The target was the flagellar FliJ protein from Clonostachys, possibly a single domain of it.

Target sequence: MDGINELVLRMKRIKDQQETLRSVRNGLRERRDQKYRQMEAAETAFTRVWRGQYTEAQRDSEEGREFKSAAVKSYMDVWEEIKKFDRQIAQLDEQISDEEAKQRDAQLALWDEHDQKRL

Starting nanobody, numbered sequentially along the chain: QVQLVESGGGMVQPGGSLRLSCAASGFTLTHGYMHWVRRAPGKGPEWVSTIVLAFGLKYYADSVKGRFTISRDNAKNTLYLQMNSLKPEDTALYYCAKSYYFAVGDLDYYDYWGQGTQVTVSS

This is the structural model for those sequences.
Amino acid sequence: MDGINELVLRMKRIKDQQETLRSVRNGLRERRDQKYRQMEAAETAFTRVWRGQYTEAQRDSEEGREFKSAAVKSYMDVWEEIKKFDRQIAQLDEQISDEEAKQRDAQLALWDEHDQKRL
Amino acid sequence: QVQLVESGGGMVQPGGSLRLSCAASGFTLTHGYMHWVRRAPGKGPEWVSTIVLAFGLKYYADSVKGRFTISRDNAKNTLYLQMNSLKPEDTALYYCAKSYYFAVGDLDYYDYWGQGTQVTVSS
Repeated sequence: MDGINELVLRMKRIKDQQETLRSVRNGLRERRDQKYRQMEAAETAFTRVWRGQYTEAQRDSEEGREFKSAAVKSYMDVWEEIKKFDRQIAQLDEQISDEEAKQRDAQLALWDEHDQKRL
Repeated sequence: QVQLVESGGGMVQPGGSLRLSCAASGFTLTHGYMHWVRRAPGKGPEWVSTIVLAFGLKYYADSVKGRFTISRDNAKNTLYLQMNSLKPEDTALYYCAKSYYFAVGDLDYYDYWGQGTQVTVSS
């Protein structure tokens, strides 16, 4: 197998790896975006009960404090999931950037090899 | 047409206090997120504080924690930043901002910005 064929096979492997990394990243982005919509829904649901149904006395009661505490905990648990997705996405973005650099280097090497054989 | 207008900046000595205001129009302070961001001379923007409007949860940068307080008055549709124990390093142009996503400290998600109000802490 000559040097051009080896470079072509390497470029195909790099491209396949990039596509895999982008597919995983896009799935994580979709799951994260679903969590943002869940947070928006939780804000709306909480506000409807807290501002629309509770009196000031009920908000200051033990029942009101427990309701709010549970709502905040559930809301912040979703935010922690979003932060976890963001860290994973950032890791994948860095890996994709590394593969893009390898692809550029392999393309330059392929052109150099091609030019040498044309002498 | 969302609009944010800051006021209350000025010159103050170290150890002094100021209260910044951010008058909001085009939305109510009931959902989403409001932020304070500052930009010191020759530096990039720095996140200062966030309030989660639905729950009233408040977050602060470590550099201002214990000295600054974010709050709001829904009747006046106004966000506030109470700044106590001011230091020369607090000198900056202060902006309020709004986001639709929970983006504490992530300025790329901030959708609307005011024009800023200058705070100068100097002897």

Nothing here was measured experimentally: all structures and binding effects were computational predictions.

## Candidate 1: H31S and A54Y

The binder's His31, in CDR1, rested against target Glu43, Thr44 and Thr47, while its Ala54, in CDR2, touched Glu43. Together, H31S and A54Y were predicted to make binding weaker, so the starting nanobody remained the parent sequence. No reliable bound structure emerged. Tyrosine may have been too bulky for alanine's place, but neither swap was tested alone.

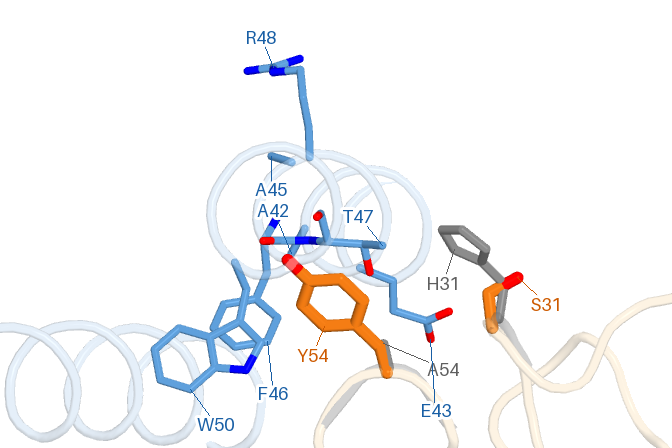
H31S and A54Y laid onto the parent's pose near target Glu43, Phe46 and Thr47, with old side chains gray, new ones orange and target residues blue. Throughout, dashed lines are the polar contacts of just the one model drawn; the text goes by what most predictions agree on, which may be fewer bonds.

## Candidate 2: H31N and F102L

H31N changed the same histidine, and F102L replaced a CDR3 ring lying against target Met39, Met76 and Trp79. With both swaps, binding was expected to stay level with the parent sequence, which was kept. Asn31 touched target Glu43 and hydrogen-bonded to Thr44, while Leu102 met only Trp79. Both replacements probably preserved enough of the original polar or hydrophobic character.

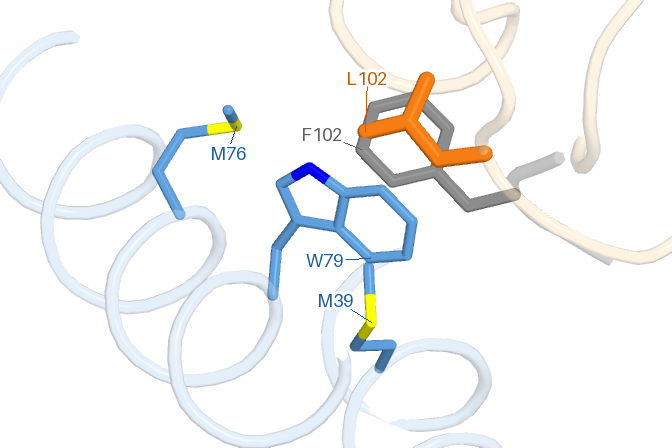
F102L beside target Met39, Met76 and Trp79.

## Candidate 3: H31R and F102M

These swaps put long, flexible side chains in place of His31, near target Thr44, and Phe102, near target Trp79. The variant was predicted to bind about as well and was not adopted. Arg31 hydrogen-bonded to target Thr44, and Met102 reached Met39, Tyr75, Met76 and Trp79. Methionine plausibly suited this hydrophobic patch, although its wider reach brought the pair no net benefit.

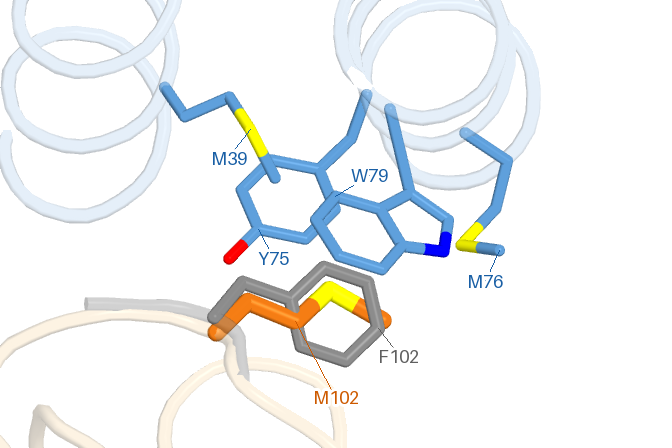
F102M among target Met39, Tyr75, Met76 and Trp79.

## Candidate 4: F55I and L57I

In CDR2, Phe55 nestled among target Phe46, Ala71, Val72 and Tyr75, with a backbone hydrogen bond to Lys68, while the binder's Leu57 touched target Val72. The computed effect of turning both into isoleucine was unfavorable, and the parent sequence stood. The variant could not be placed with confidence. A branched isoleucine may have failed to fill the space of the aromatic ring, though either swap could have been responsible.

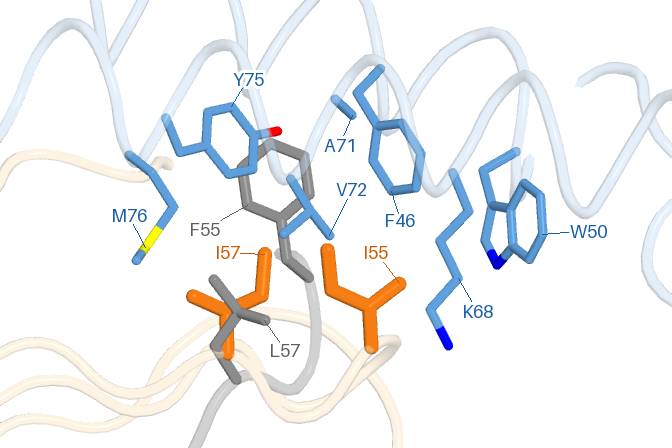
F55I and L57I near target Phe46, Ala71, Val72 and Tyr75.

## Candidate 5: A54M and Y109E

A54M enlarged the residue touching target Glu43, and Y109E replaced a CDR3 tyrosine that only grazed target Arg32. The pair weakened modelled binding and was dropped. There was no dependable pose to inspect. As in candidate 1, crowding at position 54 was one possible cause, but the second swap left the question open.

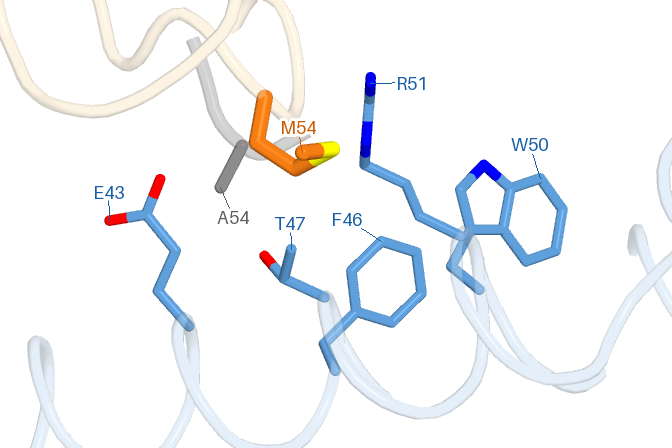
A54M near target Glu43, Phe46, Thr47 and Trp50.

## Candidate 6: F102L

This time the binder's Phe102, against target Met39, Met76 and Trp79, became leucine with no accompanying swap. Binding was expected to match that of the parent sequence, which stayed in place. Leu102 retained contact with target Met39 and Trp79, suggesting that this patch did not require an aromatic partner.

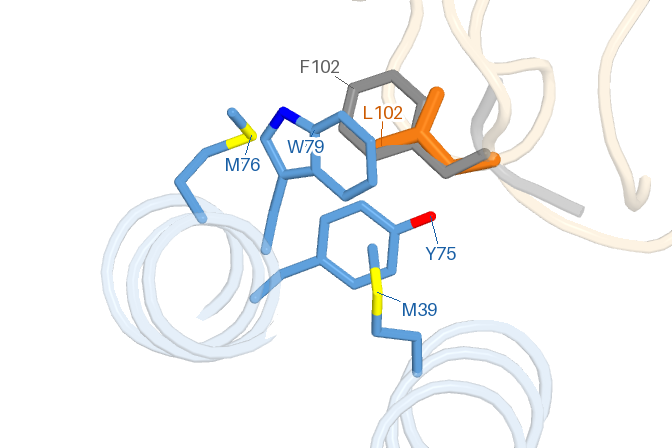
F102L with target Met39, Tyr75, Met76 and Trp79.

## Candidate 7: Y101N

The binder's Tyr101, in CDR3, leaned on target Tyr36. The Y101N variant was predicted to bind worse and was set aside. Its position on the target was uncertain. In this parent, a short polar amide probably could not replace the packing between two aromatic side chains.

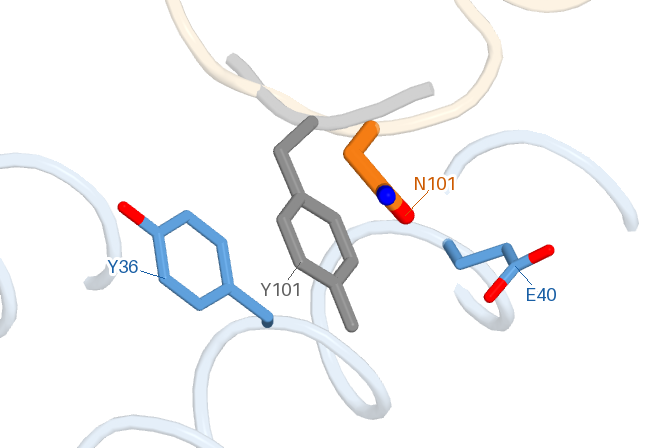
Y101N near target Tyr36 and Glu40.

## Candidate 8: F55Y and Y101D

F55Y added a hydroxyl to the ring beside target Phe46 and Val72, while Y101D put an acid in place of the ring touching target Tyr36. Their predicted effect on binding was unfavorable, so neither was retained. No trustworthy complex resulted. Burying a hydroxyl among hydrophobic residues could have been costly, as could losing the packing of Tyr101.

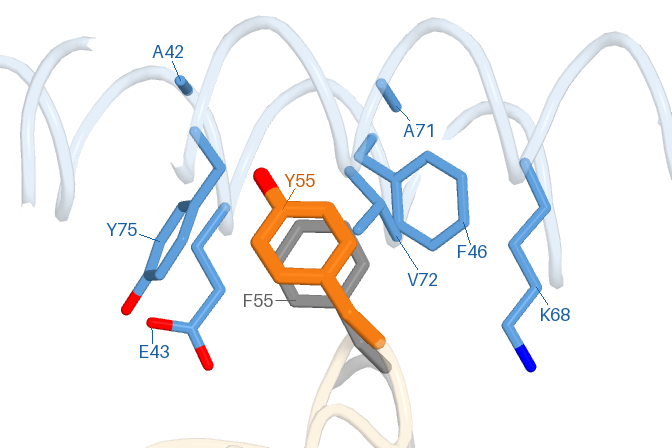
F55Y among target Phe46, Lys68, Val72 and Tyr75.

## Candidate 9: F102P

Proline replaced the binder's Phe102, which lay on target Met39, Met76 and Trp79. F102P made predicted binding far stronger, and this candidate became the parent sequence.

Pro102 sat against target Tyr36, Met39 and Trp79 and formed a backbone hydrogen bond to Trp79. The binder's Tyr33, Val52 and Val104 also gained contact with that tryptophan. Proline restricts backbone rotation, so it may have held CDR3 in a shape that fitted around Trp79, something leucine and methionine would not enforce.

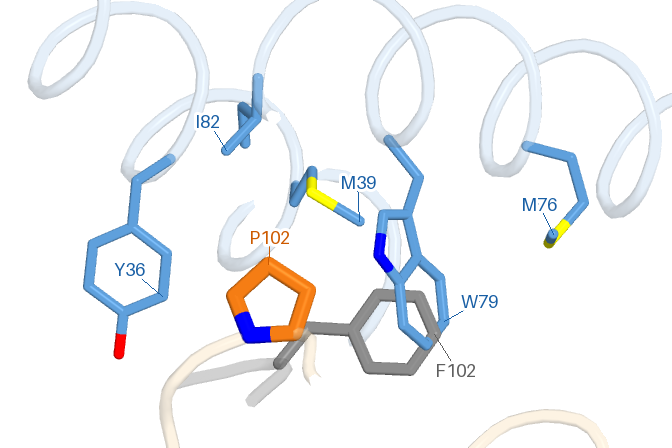
F102P beside target Tyr36, Met39, Met76 and Trp79.

## Candidate 10: Y101G

In the new parent sequence, Tyr101 hydrogen-bonded to target Asp86. Once Y101G removed that side chain, binding was expected to fall sharply, and the swap was not kept. No convincing pose was found. Losing the hydrogen bond, or loosening the backbone next to the proline, may have unsettled this version of the loop.

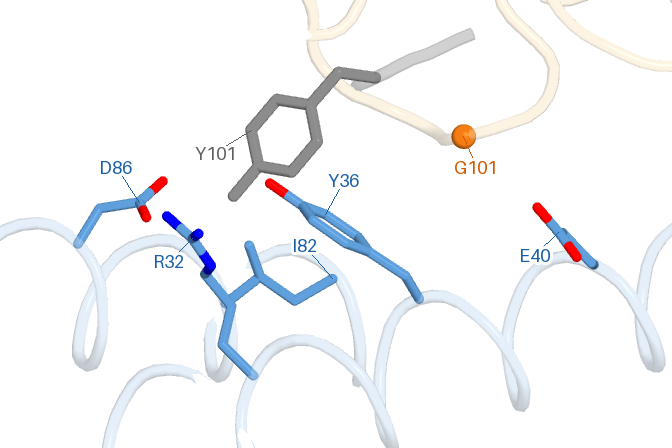
Y101G near target Tyr36, Ile82 and Asp86.

## Candidate 11: H31K and P102Y

His31 now touched target Glu43 and hydrogen-bonded to Thr44, while the binder's Pro102 met target Tyr36, Met39 and Trp79. The variant carrying H31K and P102Y was predicted to bind far worse, leaving the parent sequence unchanged. Its contacts could not be assigned reliably. Loss of the proline seemed the likelier cause, since position 31 had accepted a positive charge in candidate 3.

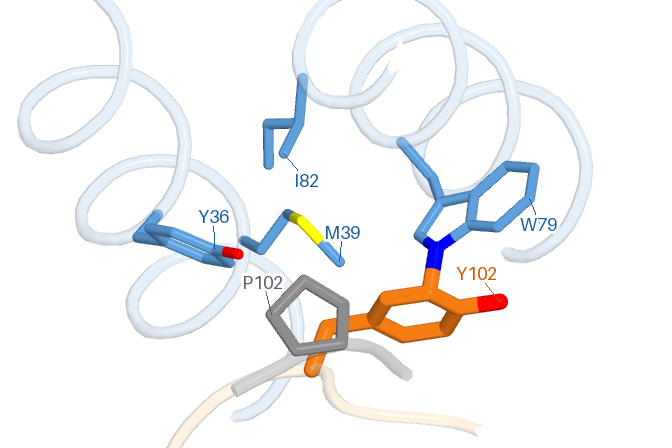
P102Y near target Tyr36, Met39 and Trp79.

## Candidate 12: Y100L and P102L

Leucines replaced two CDR3 residues: Tyr100, which made a backbone hydrogen bond to target Tyr36, and Pro102, which made one to target Trp79. The computed effect on binding was strongly unfavorable, and both swaps were discarded. No clear binding arrangement appeared. Leucine at 102 had only matched phenylalanine, so it probably surrendered proline's advantage, while the share due to Y100L remained unknown.

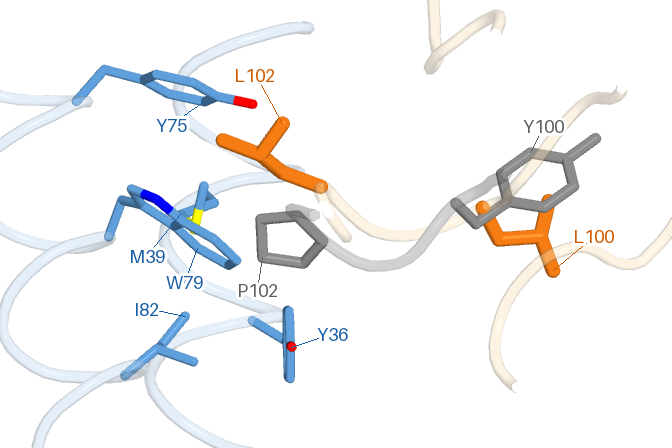
Y100L and P102L near target Tyr36, Met39, Tyr75 and Trp79.

## Candidate 13: Y33N and D108S

Tyr33, in CDR1, hydrogen-bonded to target Tyr75 and touched Trp79, whereas Asp108, in CDR3, had no consistent target partner. Y33N and D108S together strengthened predicted binding, and both entered the parent sequence.

Asn33 only brushed target Tyr75, and Ser108 made no lasting contact. Elsewhere, the binder's Tyr100, Tyr101 and Pro102 gained packing against target Tyr36, Trp79 and Tyr75, respectively. Its Val52 and Val104 left target Trp79, and Pro102 left target Tyr36. The new side chains' own contacts did not explain the gain, though removing a bulky ring or a charge may have let CDR3 resettle.

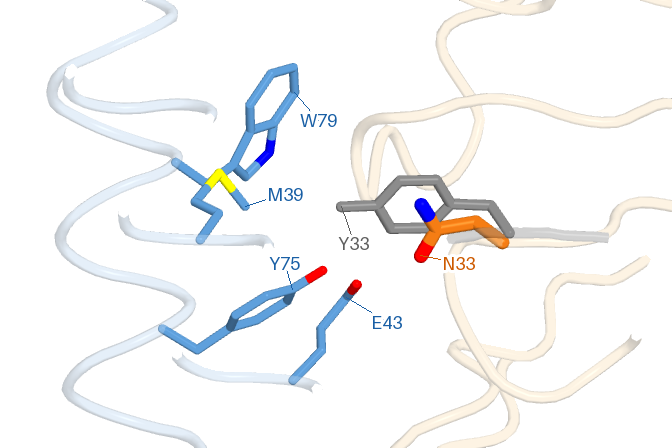
Y33N near target Glu43, Tyr75 and Trp79.

## Candidate 14: P102W

The binder's Pro102 now lay against target Met39, Tyr75, Met76 and Trp79, keeping its backbone hydrogen bond to Trp79. With P102W, binding was expected to drop far below that of the parent sequence, so proline stayed. The complex could not be modelled with confidence. Tryptophan offered more hydrophobic surface, but presumably lacked the compact shape and backbone restraint that suited this site.

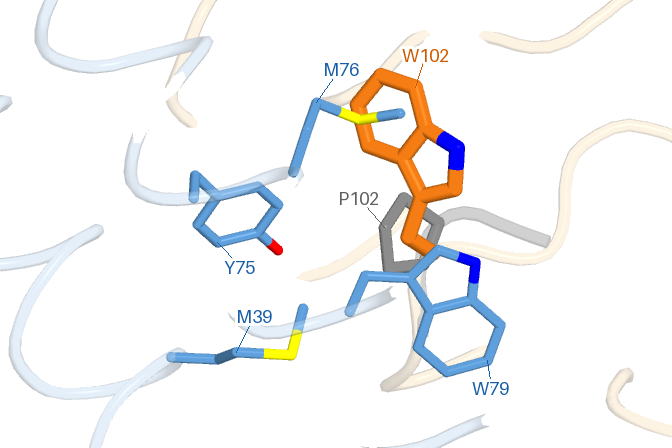
P102W among target Met39, Tyr75, Met76 and Trp79.

## Candidate 15: F55S and P102A

F55S removed the ring lodged by target Phe46, Ala71, Val72 and Tyr75, and P102A replaced the proline at target Trp79. This variant was predicted to bind far worse and was not carried forward. It gave no credible pose. Both hydrophobic footholds were probably disturbed, although their separate costs could not be determined.

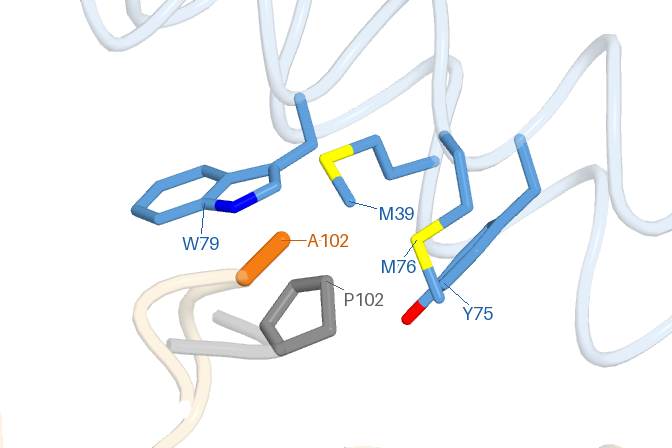
P102A laid onto the parent's pose beside target Met39, Tyr75, Met76 and Trp79.

## Candidate 16: G56D and Y101G

Gly56, in CDR2, had no stable contact with the target, while the binder's Tyr101 now rested on target Tyr36, Trp79 and Ile82. The predicted effect of G56D with Y101G was favorable, and both were kept.

Asp56 found no steady partner, Gly101 lightly touched target Tyr36, Met39 and Trp79, and the binder's His31 gained packing against target Thr44. These contacts did not readily account for the improvement. Y101G had fared very poorly in candidate 10, but Tyr101 had since lost its hydrogen bond to target Asp86 and may have become dispensable. G56D could also have contributed. A swap's outcome in one sequence did not settle its value in another.

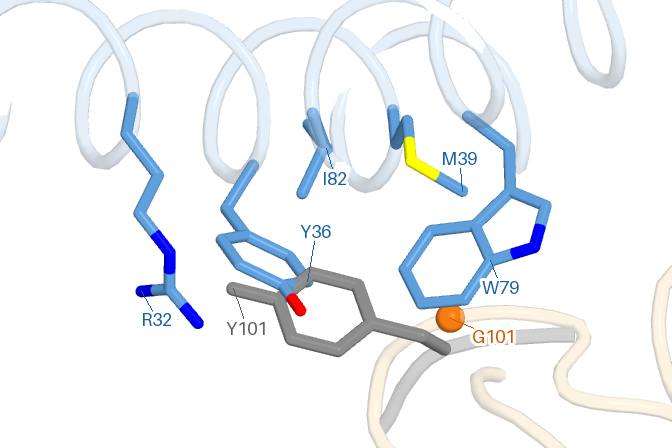
Y101G near target Tyr36, Met39, Trp79 and Ile82.

## What the predictions favored

Candidate 16 was the best overall, with far better predicted binding than the start. It carried Y33N, G56D, Y101G, F102P and D108S.

Final sequence: QVQLVESGGGMVQPGGSLRLSCAASGFTLTHGNMHWVRRAPGKGPEWVSTIVLAFDLKYYADSVKGRFTISRDNAKNTLYLQMNSLKPEDTALYYCAKSYGPAVGDLSYYDYWGQGTQVTVSS

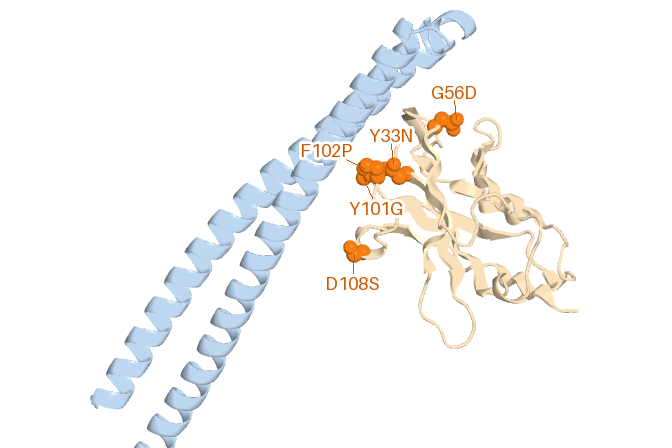
The final complex, with the target pale blue, the binder pale orange and side chains that differ from the start as orange spheres.

The predictions favored two hydrophobic anchors on this helical target. One was the binder's Phe55 against target Phe46, Ala71, Val72 and Tyr75, flanked by binder Val52 and Leu57. The other was a compact, rigid Pro102 against target Met39, Tyr75, Met76 and Trp79, the only improvement traced to a single swap.

Around these anchors, polar groups met polar partners: the binder's His31, Gly32 backbone and Asn33 hydrogen-bonded to target Thr44, Glu43 and Tyr75, respectively, in the final model. In CDR3, Tyr100 covered target Tyr36 and Ala103 touched target Trp79, while Tyr109 lay along target Trp79 and Lys83 and hydrogen-bonded to Asp86.

Overall, the models favored proline at 102 and, on the weaker evidence of paired swaps, phenylalanine at 55, a small residue at 54 and a side chain at 31 able to hydrogen-bond to target Thr44. Position 101 accepted glycine only alongside other changes. The swaps to avoid were those that added bulk at 54, altered the ring at 55 or, above all, replaced the proline at 102.